Side chains and backbone in a minibinder for an L,D-transpeptidase

A lone cysteine, the kind of residue that serves as the nucleophile in this enzyme family, marked the binding site on the target, an L,D-transpeptidase from Cyanophyceae. Histidines, tryptophans and arginines surrounded it. Nothing was tested at the bench, so every structure and effect on binding here was a model's prediction.

Target sequence: MTMRITIDLSDRRLTLYQGDTILHSYPIAVGREGWQTPTGEFEVQQMVQDPAWMNPFTREVIDGGHPRNPLGSYWIGFWTDGTNWVGMHGTPNPETVGTAASHGCIRLYNDDIQALFAQVRMGTPVTVVP

Starting minibinder, 92 residues: DRRRRARRLIRRSKRVRNRIVRLVKRIDKDDRRGMRRLRRLFRRQLRIADRYADLTGDEDAREHPFPTFPYDPNTGEVQAIGDGVSREDYER

Folding the sequences together gives this model.
Amino acid sequence: MTMRITIDLSDRRLTLYQGDTILHSYPIAVGREGWQTPTGEFEVQQMVQDPAWMNPFTREVIDGGHPRNPLGSYWIGFWTDGTNWVGMHGTPNPETVGTAASHGCIRLYNDDIQALFAQVRMGTPVTVVP
Amino acid sequence: DRRRRARRLIRRSKRVRNRIVRLVKRIDKDDRRGMRRLRRLFRRQLRIADRYADLTGDEDAREHPFPTFPYDPNTGEVQAIGDGVSREDYER
């Protein structure tokens, strides 16, 4: 019932808890040197399934799920500085999972973000540790 | 010294990214001057990403230059930039 997420940047693992019980642990990609994922205590502020994408050069909006949409199917946002967001999402590049490869976001395998998305909600605590 | 050069490129990349994100939110396809500025900033970001990748060997940084946020029509937020969206996707 009391779901919470812990992200361990050095271990590159995300752990989902129910109370004190570990429900699942997932390997993740994290922010690279110079683009570190923010650390601290946060909460889920955005949950989007099948986000639309706008090509910035044509301004065409491509619906979620469409073959030409390059975004993954699930987004869970937890941090913003007013201009940029950091969150959890899937990846077309599974070889990067387990590494410090991103610009701050947390990448999961696509099946893993799908499972995580089904088990958390708006306001779920997110703790990010070094 | 390599580390110092890489840090300078990262700082520059963050400034250009912020300008791109803010500009994308303000303009539409009919703003020809705004669209030209957007393309110029994007080319600058790609040059920075290329230099960073050449310096460090980090080819993922070359191919995926930006973080992502979802499009939300209720707030006017637009999804145009993404950690998982490749440079090829932007150029299509």

Each candidate carried paired substitutions in the binder and was compared with the baseline, the best design up to that point.

The variant with lysine 25 to alanine and methionine 35 to glutamine was predicted to keep roughly the baseline's affinity. The lysine, in the first helix, had only grazed the target. In the second helix, the methionine had lain against target Phe57 and Arg59, whereas the more polar glutamine kept only Arg59. The starting design remained the baseline.

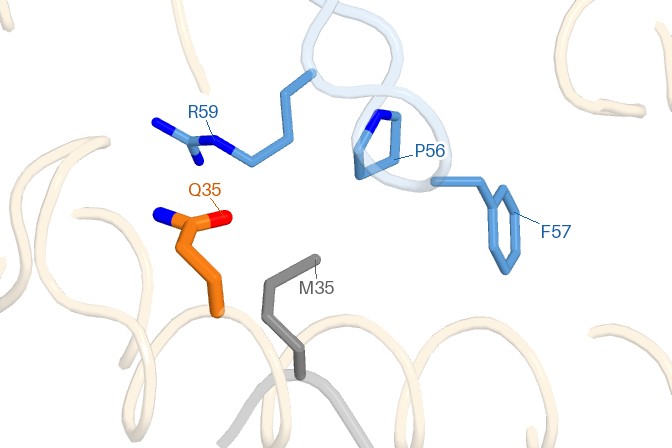
Methionine 35 to glutamine beside target Pro56, Phe57 and Arg59, with the old side chain gray, the new one orange and target residues blue. Only one of the repeated predictions is pictured each time, with dashes for its possible hydrogen bonds; the description keeps to bonds found in a majority of the models.

Proline 65 to phenylalanine with phenylalanine 69 to tyrosine seemed inconsequential for predicted binding. Loop position 65 stayed at the fringe of target His103. The tyrosine, in the first strand, gained a backbone hydrogen bond to target Trp53 and rested on Pro56, but binder Asp83 lost its bond to the target's His103 backbone. Gains and losses may have cancelled.

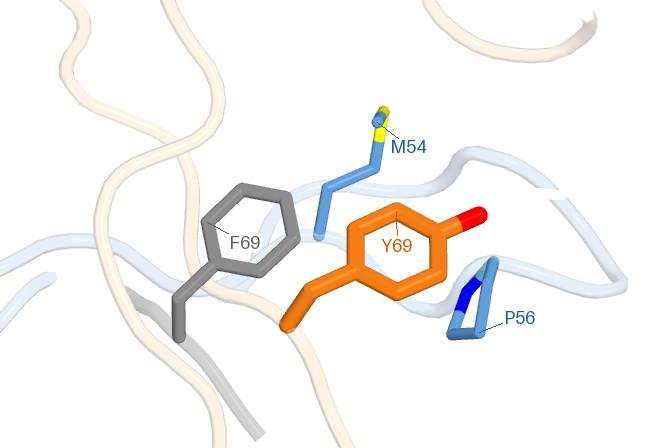
Phenylalanine 69 to tyrosine near target Met54 and Pro56, with the old binder laid onto the new pose.

Within the binder, serine 13 to alanine and glycine 82 to leucine increased predicted affinity. Position 13, in the first helix, met target Trp35 either way. The loop glycine had made no lasting contact, but the leucine nestled against target Asn84, Val86 and His103 and formed backbone hydrogen bonds with Trp85, Gly104 and the cysteine, Cys105. This seating of the loop plausibly helped, although alanine may also have stabilized the helix. The candidate became the baseline.

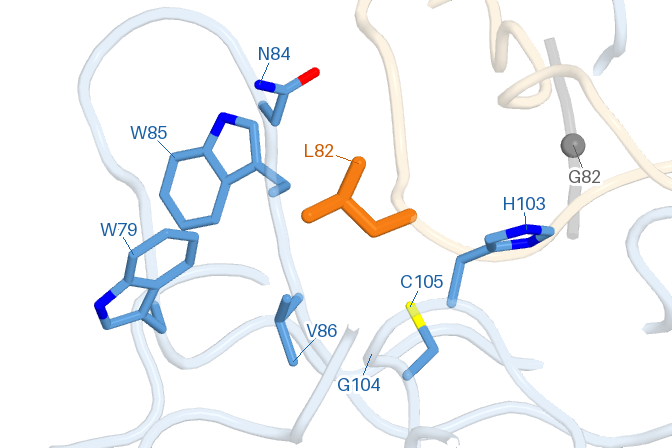
Glycine 82 to leucine among target Asn84, Trp85, Val86, His103, Gly104 and Cys105, with the old binder laid onto the new pose.

The variant with glutamine 79 to isoleucine and arginine 92 to glycine was expected to lose affinity. In the second strand, isoleucine still touched target Trp85 but could not reproduce the glutamine's hydrogen bond to Gln46. Removing the terminal arginine ended a close approach to the like-charged target Arg68, yet any relief was apparently outweighed.

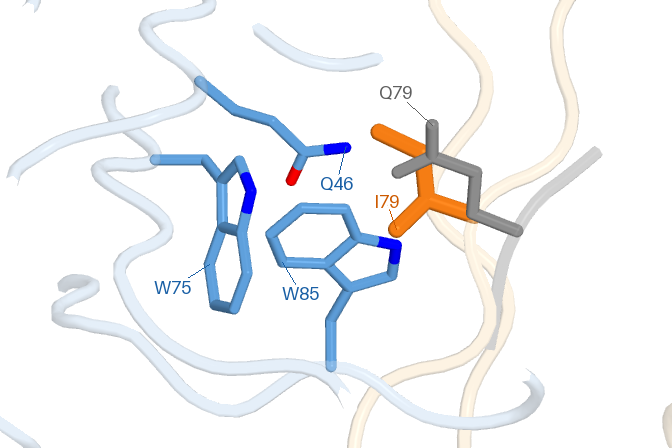
Glutamine 79 to isoleucine beside target Gln46, Trp75 and Trp85.

Lysine 14 to arginine with arginine 39 to lysine appeared unfavorable to modelled binding. Both helical positions kept their charge and their partners: 14 hydrogen-bonded to the backbone of target Gly34 and lay on Trp35, while 39 lay on target Phe57. The contacts did not explain the decline.

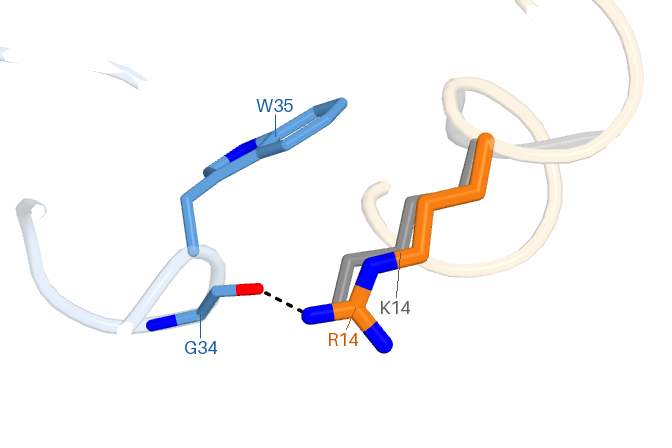
Lysine 14 to arginine beside target Gly34 and Trp35.

Changing lysine 14 to leucine and methionine 35 to isoleucine left computed affinity essentially unaltered. Leucine gave up the bond to target Gly34 but still covered Trp35, and isoleucine retained target Phe57 and Arg59. Nonpolar carbon seemed sufficient against these flat side chains, though it offered no advantage.

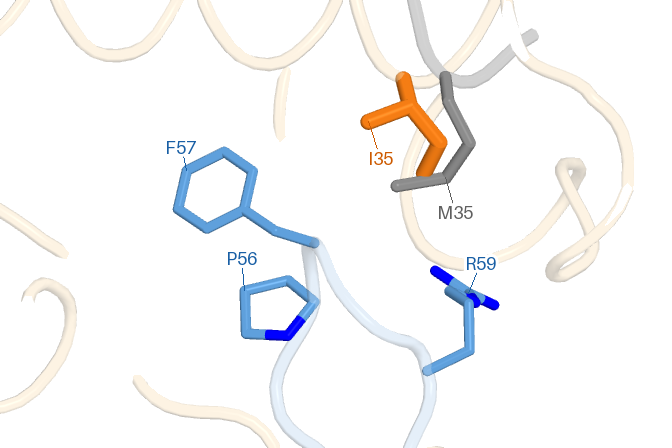
Methionine 35 to isoleucine beside target Pro56, Phe57 and Arg59.

The variant with lysine 25 to alanine and alanine 80 to arginine was predicted to lose affinity. In this baseline the lysine hydrogen-bonded to the backbone of target Thr83, and alanine could not. Position 80, in the second strand, lost its backbone pairing with target Trp85, and the arginine merely brushed Trp53 and Met54. A long, charged side chain probably disturbed the strand's fit.

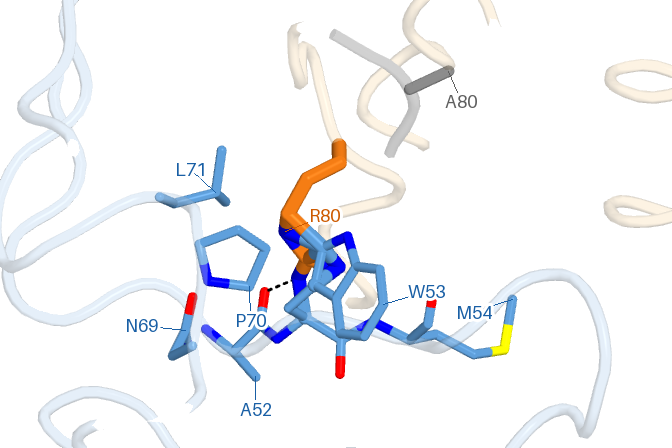
Alanine 80 to arginine near target Trp53, Met54, Pro70 and Leu71, with the old binder laid onto the new pose.

Leucine 82 to methionine with tyrosine 90 to asparagine seemed to make little difference to predicted binding. The flexible methionine reached target Trp35, and its backbone gained a bond to His103. In the last helix, however, the tyrosine had covered target Trp53, Pro56 and Phe57, a nonpolar patch that the small asparagine hardly reached. One substitution may have offset the other.

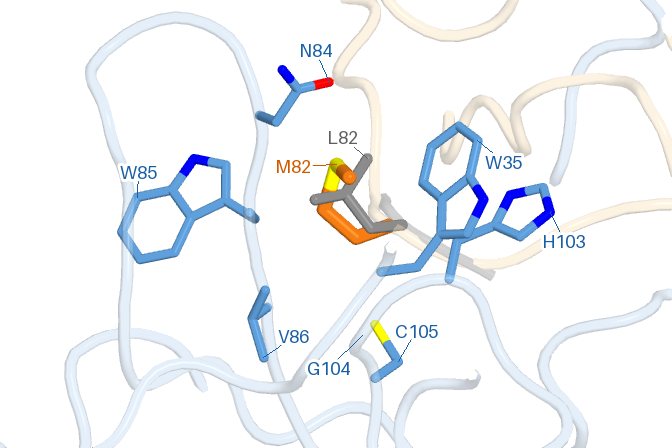
Leucine 82 to methionine among target Trp35, Asn84, Trp85, Val86, His103, Gly104 and Cys105.

Within the binder, asparagine 18 to phenylalanine and isoleucine 27 to valine decreased predicted affinity. Loop position 27 kept its backbone bond to target Arg59. In the first helix, the phenylalanine leaned on target Thr83 but forfeited the asparagine's hydrogen bond to Asn84, suggesting that this polar edge preferred a polar partner.

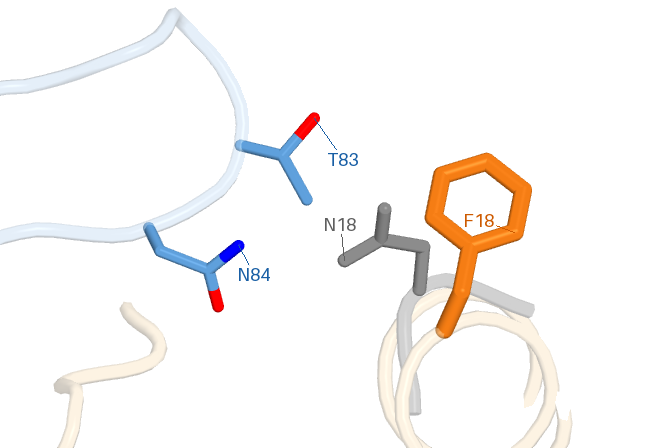
Asparagine 18 to phenylalanine beside target Thr83 and Asn84.

The variant with valine 24 to leucine and alanine 80 to threonine was expected to lose affinity. Late in the first helix, leucine exchanged the valine's contact with target Pro56 and backbone bond to Arg59 for packing against Met54 and Arg59. Threonine kept the pairing with target Trp85 and also touched Asn84. Extra bulk at either position may have fitted poorly.

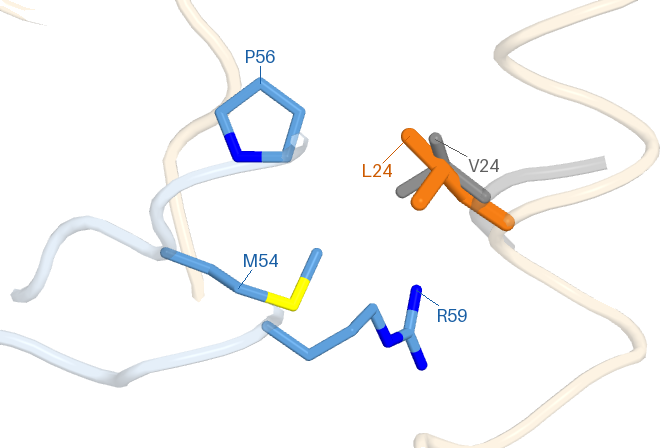
Valine 24 to leucine beside target Met54, Pro56 and Arg59.

Alanine 61 to glycine with arginine 92 to tyrosine appeared strongly unfavorable to modelled binding. Position 61 only skimmed target Arg32 before and after, and the tyrosine, though free of the arginine's charge, scarcely met target Glu60 and Arg68. Binder Met35, Thr68 and Val85 lost contacts elsewhere. Glycine may have loosened the third helix, but the local contacts did not account for so large a fall.

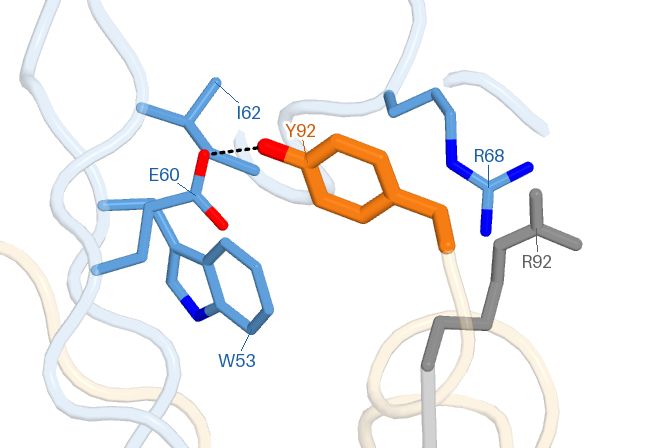
Arginine 92 to tyrosine near target Trp53, Glu60, Ile62 and Arg68.

Changing proline 70 to leucine and leucine 82 to methionine increased computed affinity. In the first strand, the proline had touched target Leu71, whereas leucine reached Pro51 and Trp75, nonpolar rings well suited to it. Methionine again added target Trp35 and the backbone bond to His103. It had brought no net gain with a different partner, so the leucine was a plausible but unproven contributor. Both substitutions entered the baseline.

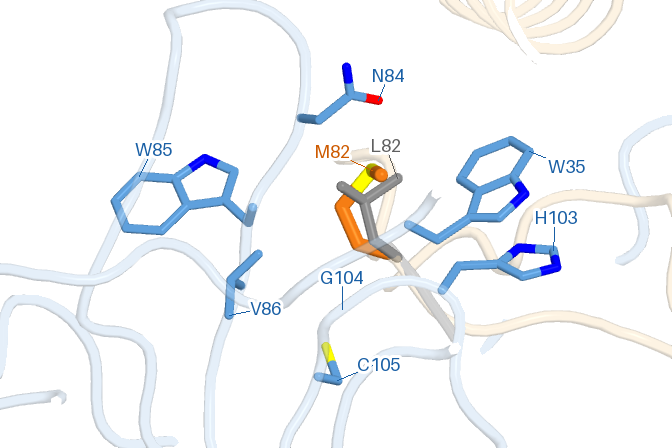
Leucine 82 to methionine, made alongside proline 70 to leucine, among target Trp35, Trp85, His103 and Cys105.

The variant with threonine 68 to valine and methionine 82 to glycine was predicted to gain affinity. Valine, in a loop, let go of target Trp53 but stayed on Pro70 and Leu71, offering them a methyl in place of a hydroxyl. Glycine shed the methionine's packing yet kept the backbone bonds to target Trp85, His103, Gly104 and Cys105, and binder Gly84 added another to His103. The backbone at 82 thus seemed to matter more than the side chain. This candidate became the baseline.

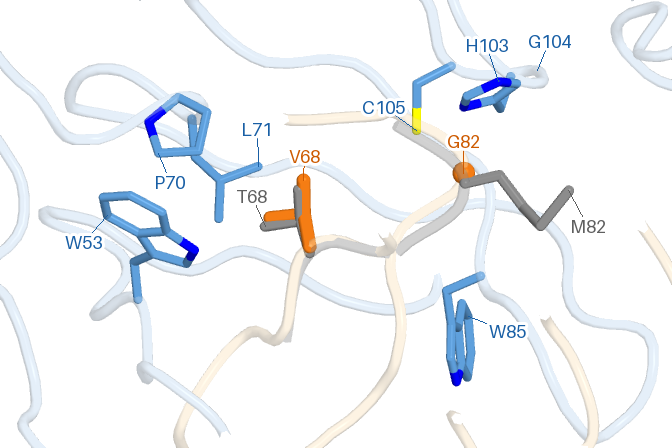
Threonine 68 to valine and methionine 82 to glycine, with target Trp53, Pro70, Leu71, Trp85, His103, Gly104 and Cys105.

Histidine 64 to asparagine with alanine 80 to isoleucine seemed highly unfavorable to predicted binding. Loop position 64 remained marginal to target His103. Isoleucine kept the pairing with target Trp85 but pressed against Thr83 and Asn84, while binder Arg17 and Asn18 lost their hydrogen bonds to that asparagine. The branched side chain probably crowded the first helix away from its partners.

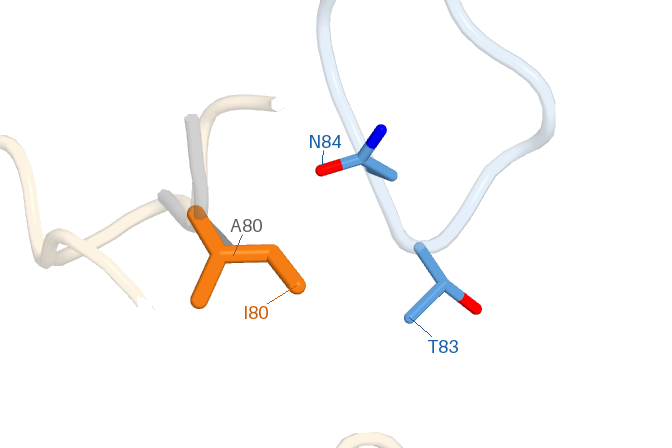
Alanine 80 to isoleucine beside target Thr83 and Asn84.

Within the binder, isoleucine 10 to leucine and glycine 82 to alanine did not appreciably alter predicted affinity. In the first helix, leucine added target Trp35 to the isoleucine's contact with Gly34. Alanine preserved the loop's backbone bonds and touched target Val86 and Gly104. Again, side-chain packing at 82 appeared dispensable, and the baseline stood.

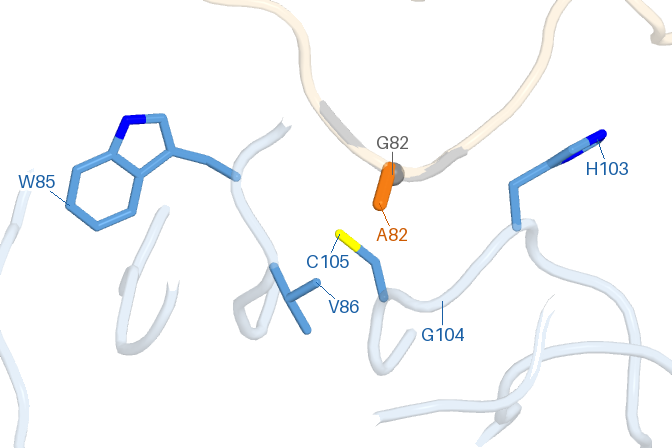
Glycine 82 to alanine among target Trp85, Val86, His103, Gly104 and Cys105.

The variant with lysine 25 to proline and aspartate 83 to asparagine was expected to lose affinity. The loop aspartate had hydrogen-bonded to target His89, touched Ser102 and formed a salt bridge with Arg107. Neutral asparagine bonded to His89 and Arg107 without the charge pairing. Proline replaced a lysine that again only grazed the target, but it may have distorted the helix, since binder Asn18 lost target Thr83 and Asn84. Either substitution could have been responsible.

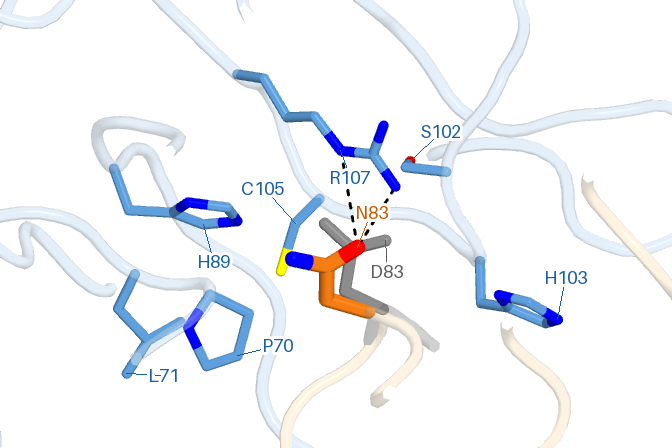
Aspartate 83 to asparagine near target His89, Ser102, His103, Cys105 and Arg107.

The best design overall carried serine 13 to alanine, threonine 68 to valine and proline 70 to leucine, with position 82 returned to glycine. It was predicted to bind far better than the start, with a confidently modelled interface.

Final sequence: DRRRRARRLIRRAKRVRNRIVRLVKRIDKDDRRGMRRLRRLFRRQLRIADRYADLTGDEDAREHPFPVFLYDPNTGEVQAIGDGVSREDYER

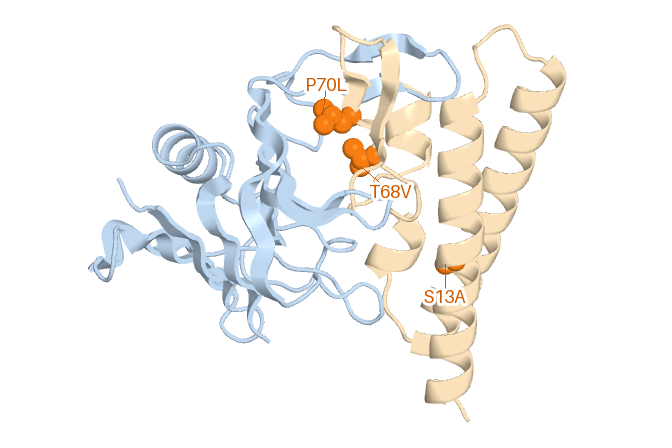
The final complex, with the target pale blue, the binder pale orange and side chains that differ from the start as orange spheres.

Although paired substitutions left individual credit uncertain, the predictions favored a binder that laid its backbone along the target: positions 69 and 71 against target Met54 and Ala52, position 80 against Trp85, and position 82 against Trp85 and His103 through Cys105. Glycine sufficed at 82, and 80 did best as alanine. Nonpolar side chains suited binder positions 68 and 70, facing target Pro70, Leu71, Pro51 and Trp75, while the second helix and binder Tyr90 covered target Phe57, Pro56 and Trp53.

The predictions also favored keeping polar partners matched: binder Asp83 with target Arg107 and His89, binder Gln79 with target Gln46, and binder Arg17 and Asn18 with target Asn84. They argued against candidates that enlarged position 80, removed those hydrogen bonds or the salt bridge, replaced binder Arg92, or put glycine or proline into a helix.